# Side-chain replacements in a minibinder against a halobacterial hydrolase

The target was oxidized purine nucleoside triphosphate hydrolase from Halobacteria.

Target sequence: MADDRDEATVCYPVRSDLPLAPDDELLMIRKRRGLGAGRYNGPGGKVEPGESPRESAVRETREETGLEVGDLTKRAEFDFFFGEEHIFLCHVYVAREVAGTPETTPEAVPEWRSRESVPYDEMWPDDELWLPQVLDGGTVRATFYFDDDGDELLDHELREGVEFGET

Starting minibinder: SKYEELRERLLRVIEDLKEELREYPDEGEEIAEEFRKILKEARENGFKDLLRSMFRVRDILIYVQRFPRGNPQLYIEEAEEIEREVKQ

Predicted complex (target, then binder):
């Protein structure tokens, strides 16, 4: 019997090969409305039934930014716990093939940002622990433990230099 | 009863969440605050069946908060399923 655990993705489109230099750019999204407004993240969301994580990453990027992406490489994998319960497994990709022009929606603003301008203080607390390593061309596997609300990172376990399969 | 009170409050949270996802009245913080209160009360009373449904609502709130936009229809459909189960 397959285990239908919840999964999510984040995908960072880039305009340069990894590692990114300080002026090299990645696409980020700022949420405009609703719970979590004002935070930056990469395009992403919940994996839908019948989708692979890679397919989800492409779909979410298109829906949220208007960009078509390809040449996805998996750079990270995170288990997220909230209030002592495992909520989802998150797959992180970097996409090196990017077509189209980013489009603003009522809910989100996509922005090309230089690596040195990544606004960690306006992102979720785990991002500063792993995103620099990913932008350096590395890989990360981690477990993050948040409070019930998802606001405060209480603990983490992190490993670098991990090999991932094709998904 | 306390169980019925919390069940009714949970149903209101679910309805408010669906409205937030459909129309974006920007009431997400109020929804999360009320949900936090009823979750705490349900835990204190050991209402296991209600807690199971509440954890599914919490999962939606976490996704909605954490990801840029997401597919609101996916979350609305999950909320409707939870609502049906709570009403049983």
């Amino acid at each position: 019997m397959a285990d239908d655990r919840d999964e999510a993705t984040v995908c960072y489109p880039v305009r340069s090969d990894l590692p990114l230099a300080p002026d090299d750019e990645l696409l980020m999204i700022r949420k405009r409305r609703g719970l979590g407004a004002g935070r930056y993240n990469g395009p992403g969301g919940k994996v839908e039934p019948g989708e692979s994580p890679r397919e989800s990453a492409v779909r979410e990027t298109r829906e949220e930014t208007g960009l078509e992406v390809g040449d996805l490489t998996k750079r990270a994998e995170f288990d997220f716990f909230f209030g002592e319960e495992h909520i989802f497994l998150c797959h992180v990709y970097v996409a090196r093939e990017v077509a189209g022009t980013p489009e603003t929606t009522p809910e989100a603003v996509p922005e090309w940002r230089s690596r040195e301008s990544v606004p960690y203080d306006e992102m979720w607390p785990d991002d500063e622990l792993w995103l620099p390593q990913v932008l350096d061309g590395g890989t990360v596997r981690a477990t993050f433990y948040f409070d019930d609300d998802g606001d405060e990172l209480l603990d983490h376990e992190l490993r670098e230099g991990v090999e991932f399969g094709e998904t | 009863s306390k169980y019925e009170e919390l069940r009714e409050r949970l149903l209101r949270v679910i309805e408010d969440l669906k409205e937030e996802l459909r129309e974006y009245p920007d009431e997400g913080e109020e929804i999360a605050e009320e949900f936090r209160k009823i979750l705490k009360e349900a835990r204190e009373n050991g209402f296991k069946d209600l807690l199971r449904s509440m954890f599914r609502v919490r999962d939606i709130l976490i996704y909605v908060q954490r990801f840029p936009r997401g597919n609101p229809q996916l979350y609305i459909e999950e909320a409707e399923e939870i609502e049906r189960e709570v009403k049983q």

Every structure and binding effect described here was predicted by computation, and none was measured in an experiment.

## Phe55→Asn + Arg66→His

The first variant, Phe55→Asn + Arg66→His, ranked worse than its parent, the starting design. In binder helix 3, Arg66 had lain against target Phe80 and Trp124 and formed a salt bridge with Asp126. The shorter, mostly neutral histidine kept Trp124 but lost the other two, a plausible cost. Asn55 added a hydrogen bond to target Glu85.

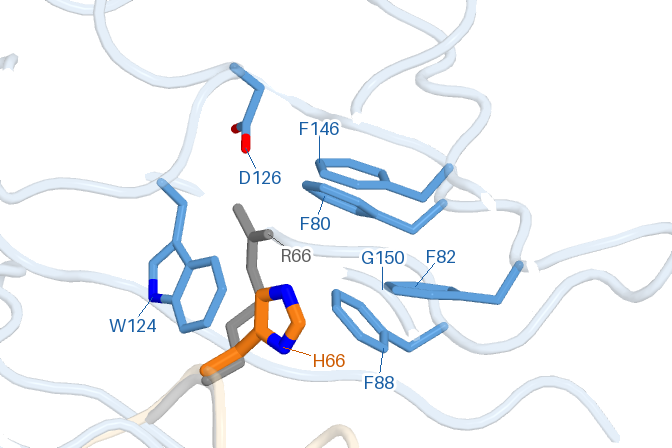
Arg66→His near target Phe80, Trp124 and Asp126, with the old side chain gray, the new one orange and target residues blue. In every panel, a dashed line is a polar contact in that particular model; the discussion ignores those that don't recur across predictions.

## Leu61→Gly + Gly70→Leu

Predicted binding was weaker with Leu61→Gly + Gly70→Leu. Glycine gave up most of Leu61's contact with target Leu35 and may also have loosened helix 3. In the following binder loop, Leu70 reached target Glu63, Glu64 and Glu107, acidic company that generally suits a hydrocarbon poorly.

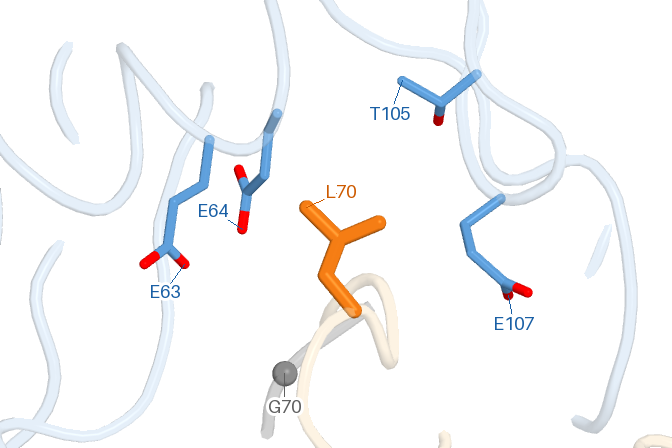
Gly70→Leu near target Glu63, Glu64 and Glu107, with the old binder superimposed on the new pose.

## Tyr63→Ile + Gln65→Lys + Pro68→Thr

Tyr63→Ile + Gln65→Lys + Pro68→Thr brought a large predicted loss. In the parent, Tyr63 had rested on target Lys46 and Phe88, Gln65 on target Leu35 and Trp124, and Pro68 on target Ile29 and Asn41. The variant could not be placed reliably, so there were no new contacts to show which replacement mattered.

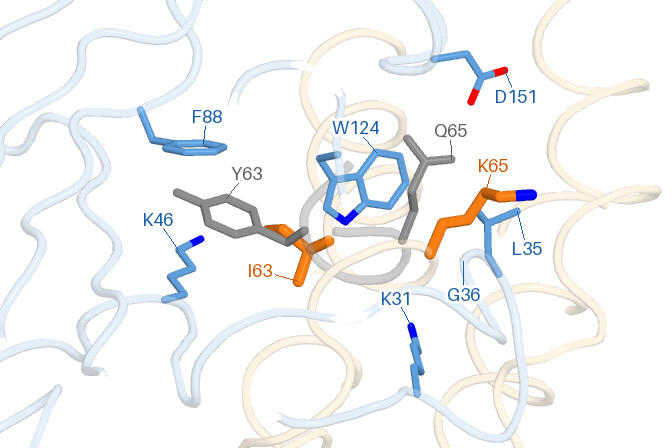
Tyr63→Ile + Gln65→Lys overlaid on the parent's pose, near target Leu35, Lys46, Phe88 and Trp124.

## Gln65→Phe + Tyr75→Asp

The pair Gln65→Phe + Tyr75→Asp was computed to be unfavorable. Phe65 still met target Leu35 and Trp124, but its ring could not supply glutamine's hydrogen bond to the backbone of target Asp149. In helix 4, Asp75 lost tyrosine's contact with target Lys46, despite its complementary charge. Either loss could have contributed.

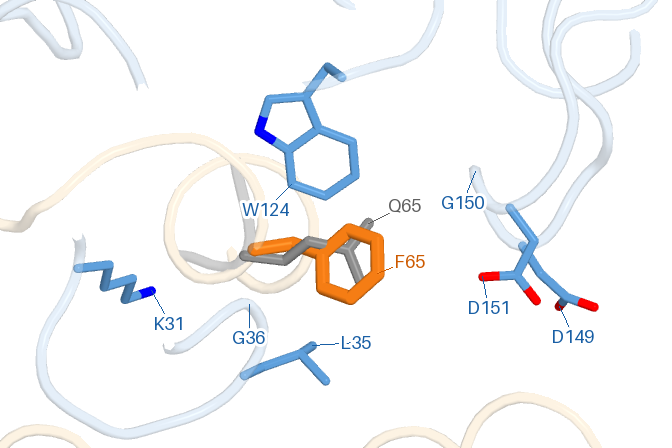
Gln65→Phe beside target Leu35, Gly36, Trp124 and Asp149.

## Glu29→Gln + Arg58→Lys

Glu29→Gln + Arg58→Lys gave a large predicted gain, and this variant became the parent. Lys58, in helix 3, kept arginine's salt bridges to target Glu85 and Asp148, while adding packing against Phe82 and Asp148 and a hydrogen bond to the Phe82 backbone. Binder Arg43 also gained a salt bridge to target Glu85. Position 29, in helix 2, only grazed target Leu35 before and after. The contacts suggested that the slimmer lysine fitted this acidic patch better, although it was not tested alone.

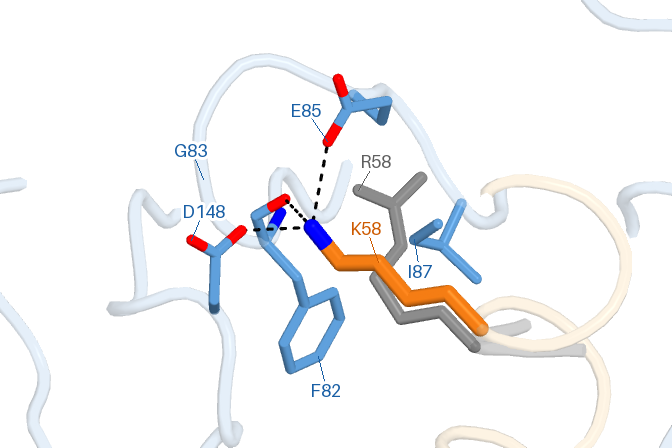
Arg58→Lys among target Phe82, Glu85 and Asp148.

## Gln65→Tyr + Phe67→Leu

With Gln65→Tyr + Phe67→Leu, predicted binding was much weaker. Phe67, in the loop after helix 3, had touched target Ala8, Gly44, Gly45 and Phe88, and leucine retained only Ala8 and Gly45. A flat ring probably covered this glycine-lined surface better. Tyr65 also exchanged the hydrogen bond to target Asp149 for one to Asp151, so the cause could have been shared.

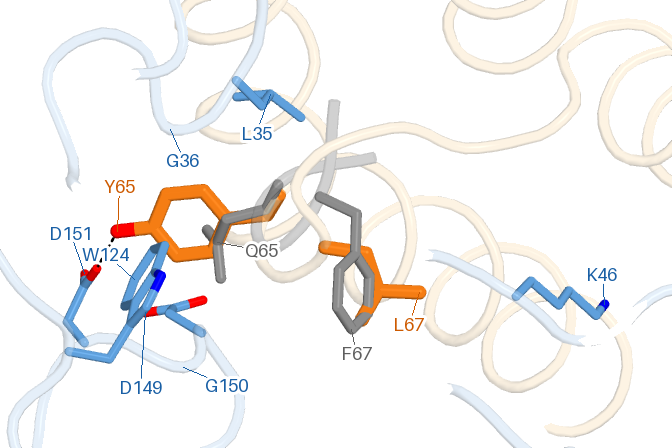
Gln65→Tyr + Phe67→Leu with target Leu35, Lys46, Trp124 and Asp151.

## Gln29→Glu + Tyr63→Phe + Val64→Leu

The combination Gln29→Glu + Tyr63→Phe + Val64→Leu ranked better and was carried forward. The restored Glu29 settled against target Leu35. Phe63, lacking tyrosine's hydroxyl, kept target Lys46 and Phe88 and also reached Asp6 and Ala8. Leu64 made the same backbone hydrogen bond to target Lys31 as valine had. Closer packing or leucine's greater preference for helices may have helped, but the contributions could not be separated.

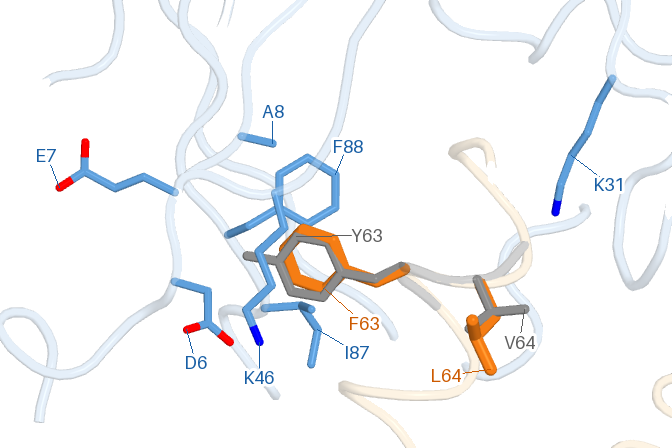
Tyr63→Phe + Val64→Leu near target Asp6, Ala8, Lys31, Lys46 and Phe88.

## Ala32→Arg + Arg43→Leu

Ala32→Arg + Arg43→Leu, both in helix 2, left predicted binding essentially unchanged, and the parent stayed. Arg32 kept the contact with target Leu35 and added a salt bridge to Asp151 and a hydrogen bond to the Asp149 backbone. Leu43 surrendered the salt bridges to target Glu85 and Asp148. Charge pairing gained in one place may have offset that lost in another.

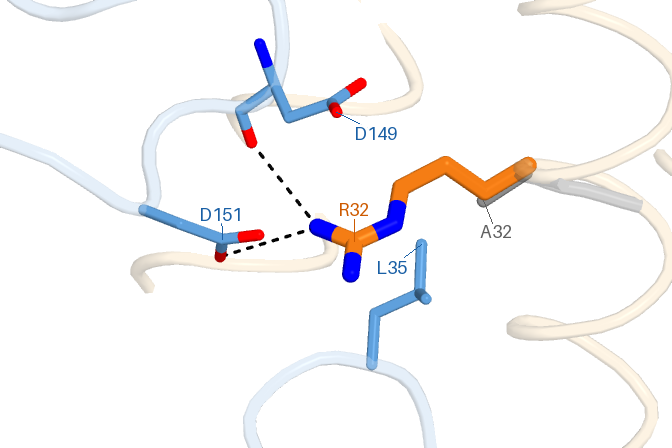
Ala32→Arg beside target Leu35, Asp149 and Asp151.

## Lys58→Val + Tyr75→Leu

A large predicted loss followed Lys58→Val + Tyr75→Leu. Val58 made nonpolar contact with target Phe82 and Ile87, but could form neither lysine's salt bridges nor its hydrogen bond. Binder Arg36 and Arg43 also lost salt bridges, and Leu75 scarcely reached target Lys46. The pattern suggested that hydrophobic contact was a poor substitute for the charged network around position 58.

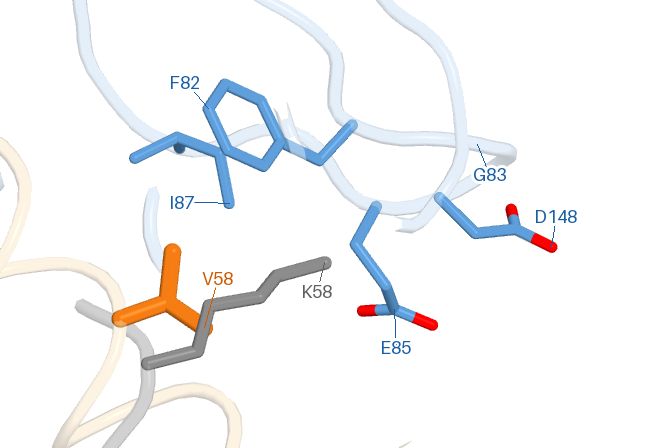
Lys58→Val among target Phe82, Glu85, Ile87 and Asp148.

## Ile62→Val + Arg66→Val + Phe67→Asn

The variant Ile62→Val + Arg66→Val + Phe67→Asn ranked far worse. Its position on the target was uncertain, leaving only the parent's contacts as a guide. The replacements shortened the side chain against target Phe82 and Ile87, removed the charge paired with Asp126, and took away the ring over Gly44 and Gly45. Together they probably stripped out too much of the interface.

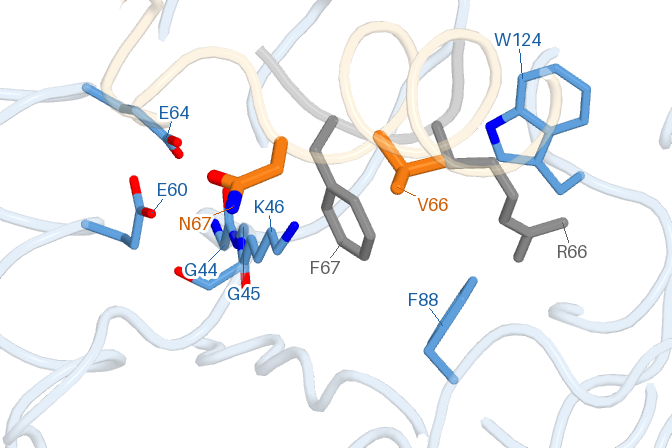
Arg66→Val + Phe67→Asn overlaid on the parent's pose, near target Gly44, Gly45, Phe88 and Trp124.

## Glu29→Pro + Phe63→Tyr

Glu29→Pro + Phe63→Tyr was computed to be about neutral and was not kept. Pro29 had little contact with target Leu35. Tyr63 lost the packing against target Asp6 and Ala8, but held Lys46 and Phe88 and hydrogen-bonded to the Glu7 backbone. This tie cautioned against crediting the earlier predicted gain to removal of the hydroxyl alone.

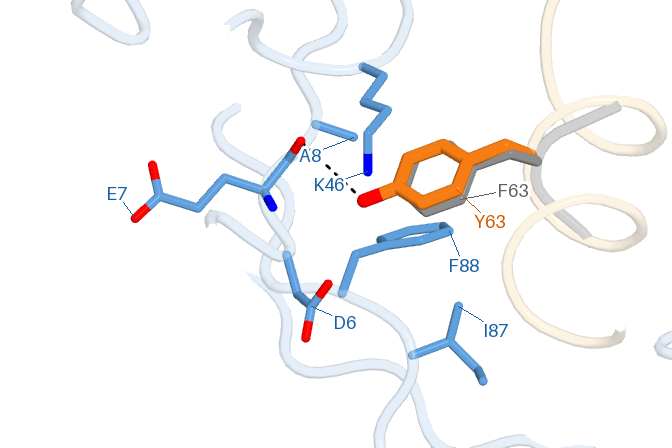
Phe63→Tyr near target Glu7, Lys46 and Phe88.

## Tyr24→Asn + Leu39→Ile

Tyr24→Asn + Leu39→Ile ranked about level with the parent, which was retained. In a binder loop, Asn24 leaned on target Arg33 as tyrosine had, while position 39 in helix 2 lost only a glancing contact with target Asp148. Neither original side chain seemed essential.

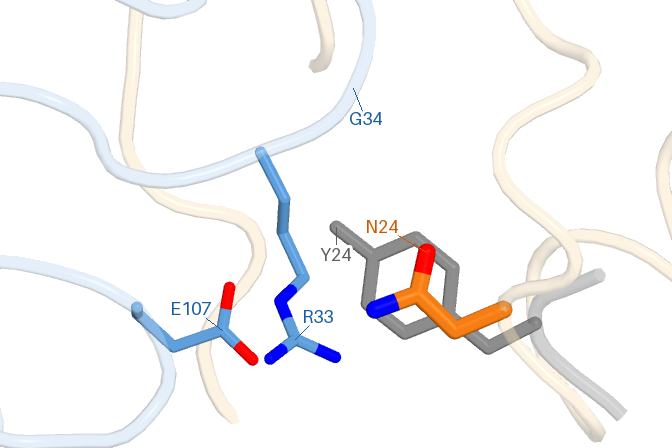
Tyr24→Asn beside target Arg33, Gly34 and Glu107.

## Phe63→Gln + Phe67→Tyr

Predicted binding became much weaker with Phe63→Gln + Phe67→Tyr. The polar Gln63 kept target Lys46 but lost Asp6, Ala8 and Phe88, whereas Tyr67 preserved phenylalanine's contacts. Lost packing at position 63 was the more visible explanation, though a cost for burying the new hydroxyl at 67 could not be excluded.

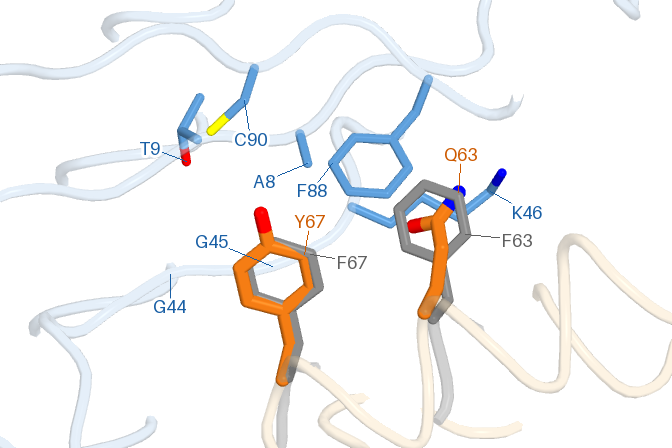
Phe63→Gln + Phe67→Tyr with target Ala8, Gly44, Gly45, Lys46 and Phe88.

## Asp59→Ala + Gln65→Lys

Predicted binding was stronger with Asp59→Ala + Gln65→Lys, and this helix 3 variant became the parent. Asp59 had sat close to target Asp6, another negative charge, and alanine removed that likely repulsion while touching target Ile87. Lys65 preserved glutamine's contacts with target Leu35, Trp124 and Asp149, and added a salt bridge to Asp151 and a backbone hydrogen bond to Lys31. Both replacements plausibly improved the match of charges. Lys65 had also appeared in an earlier large predicted loss, which may therefore have come from its companions or its different parent.

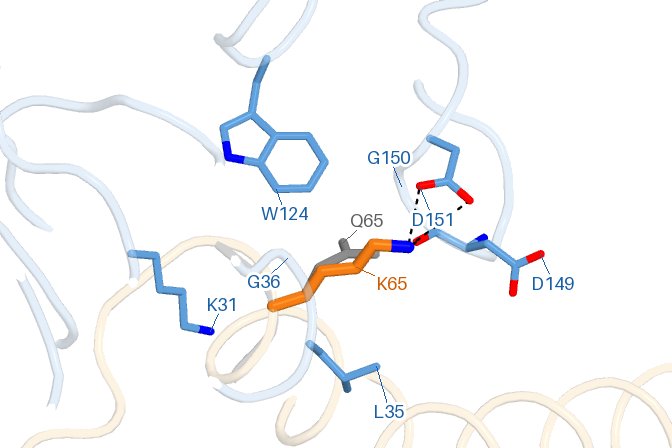
Gln65→Lys among target Lys31, Leu35, Trp124, Asp149 and Asp151.

## Glu27→Lys + Phe63→Met

Glu27→Lys + Phe63→Met made no clear difference to predicted binding and was set aside. Binder loop position 27 had no lasting contact with the target with either charge. Met63 met target Asp6, Lys46 and Phe88 just as phenylalanine did in this parent, suggesting that a long nonpolar side chain could stand in for the ring.

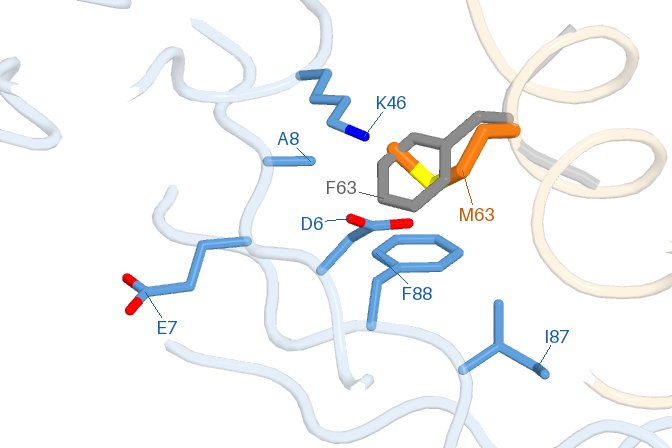
Phe63→Met near target Asp6, Lys46 and Phe88.

## Ile62→Trp + Phe63→Gly + Arg69→Lys

Ile62→Trp + Phe63→Gly + Arg69→Lys was computed to be strongly unfavorable. No dependable arrangement of the complex emerged, so any explanation was tentative. Tryptophan may have crowded target Phe82 and Ile87, and glycine removed the side chain that had covered target Lys46 and Phe88. Lys69 kept the charge that had paired with target Glu107, but with a shorter reach.

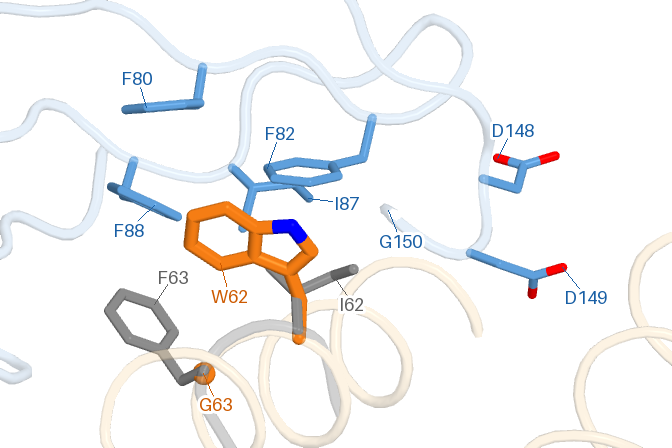
Ile62→Trp + Phe63→Gly overlaid on the parent's pose, near target Phe82, Ile87 and Phe88.

## Phe63→Trp + Leu74→Val

With Phe63→Trp + Leu74→Val, the ranking was about the same, and the parent remained. Trp63 stayed against target Lys46 and Phe88 and traded Asp6 for Ala8, so the site apparently had room for a larger ring. In helix 4, Val74 lost contact with target Glu48 and Pro49, and binder Tyr75 left target Lys46. Those losses were perhaps minor, or perhaps balanced by the tryptophan.

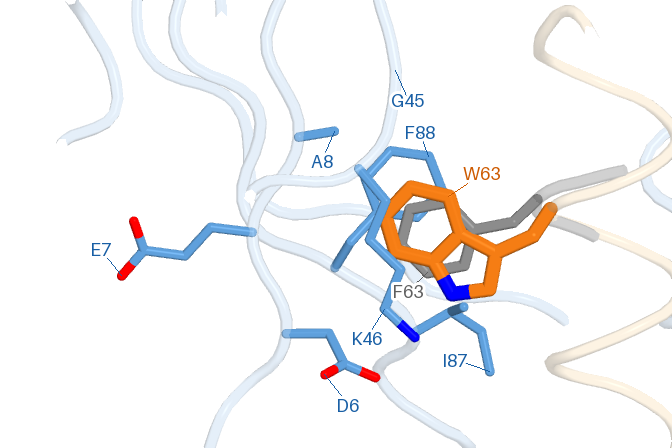
Phe63→Trp near target Asp6, Ala8, Lys46 and Phe88.

## Arg58→Lys + Asp59→Ala + Tyr63→Phe + Val64→Leu + Gln65→Lys

The best design overall carried these five replacements, all in helix 3, with position 29 back at its original glutamate. It ranked far better than the start, and its interface was predicted with confidence.

Final minibinder: SKYEELRERLLRVIEDLKEELREYPDEGEEIAEEFRKILKEARENGFKDLLRSMFRVKAILIFLKRFPRGNPQLYIEEAEEIEREVKQ

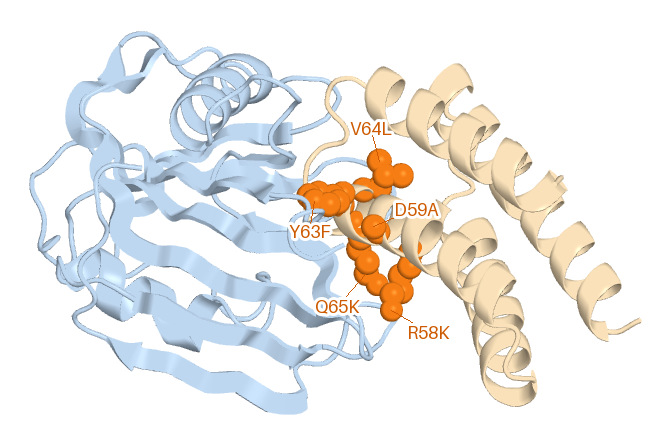
The whole final complex, with the target pale blue, the binder pale orange and side chains that differ from the start as orange spheres.

The predictions favored an interface carried by binder helix 3 and the loop after it. Its nonpolar part placed Ile62 against target Phe82 and Ile87, Leu61 near target Leu35, and the ring of Phe67 over target Ala8, Gly44, Gly45 and Phe88. Binder position 63 suited a large, mostly nonpolar side chain spanning target Lys46 and Phe88, and variants with phenylalanine, tyrosine, methionine or tryptophan there could rank alike.

Around that core, the predictions favored positive charges facing the target's acids: binder Lys58 and Arg43 at target Glu85 and Asp148, binder Lys65 at target Asp151, and binder Arg66 at target Asp126. They also favored a small, neutral residue at position 59, near target Asp6.

The changes to avoid were those that accompanied predicted losses: removing the charge at binder position 58 or 66, replacing Phe67, resizing Ile62, or placing glycine at 61, isoleucine, glutamine or glycine at 63, an aromatic ring at 65, leucine at 70, or aspartate or leucine at 75. Because every variant combined replacements, each of these preferences remained an inference.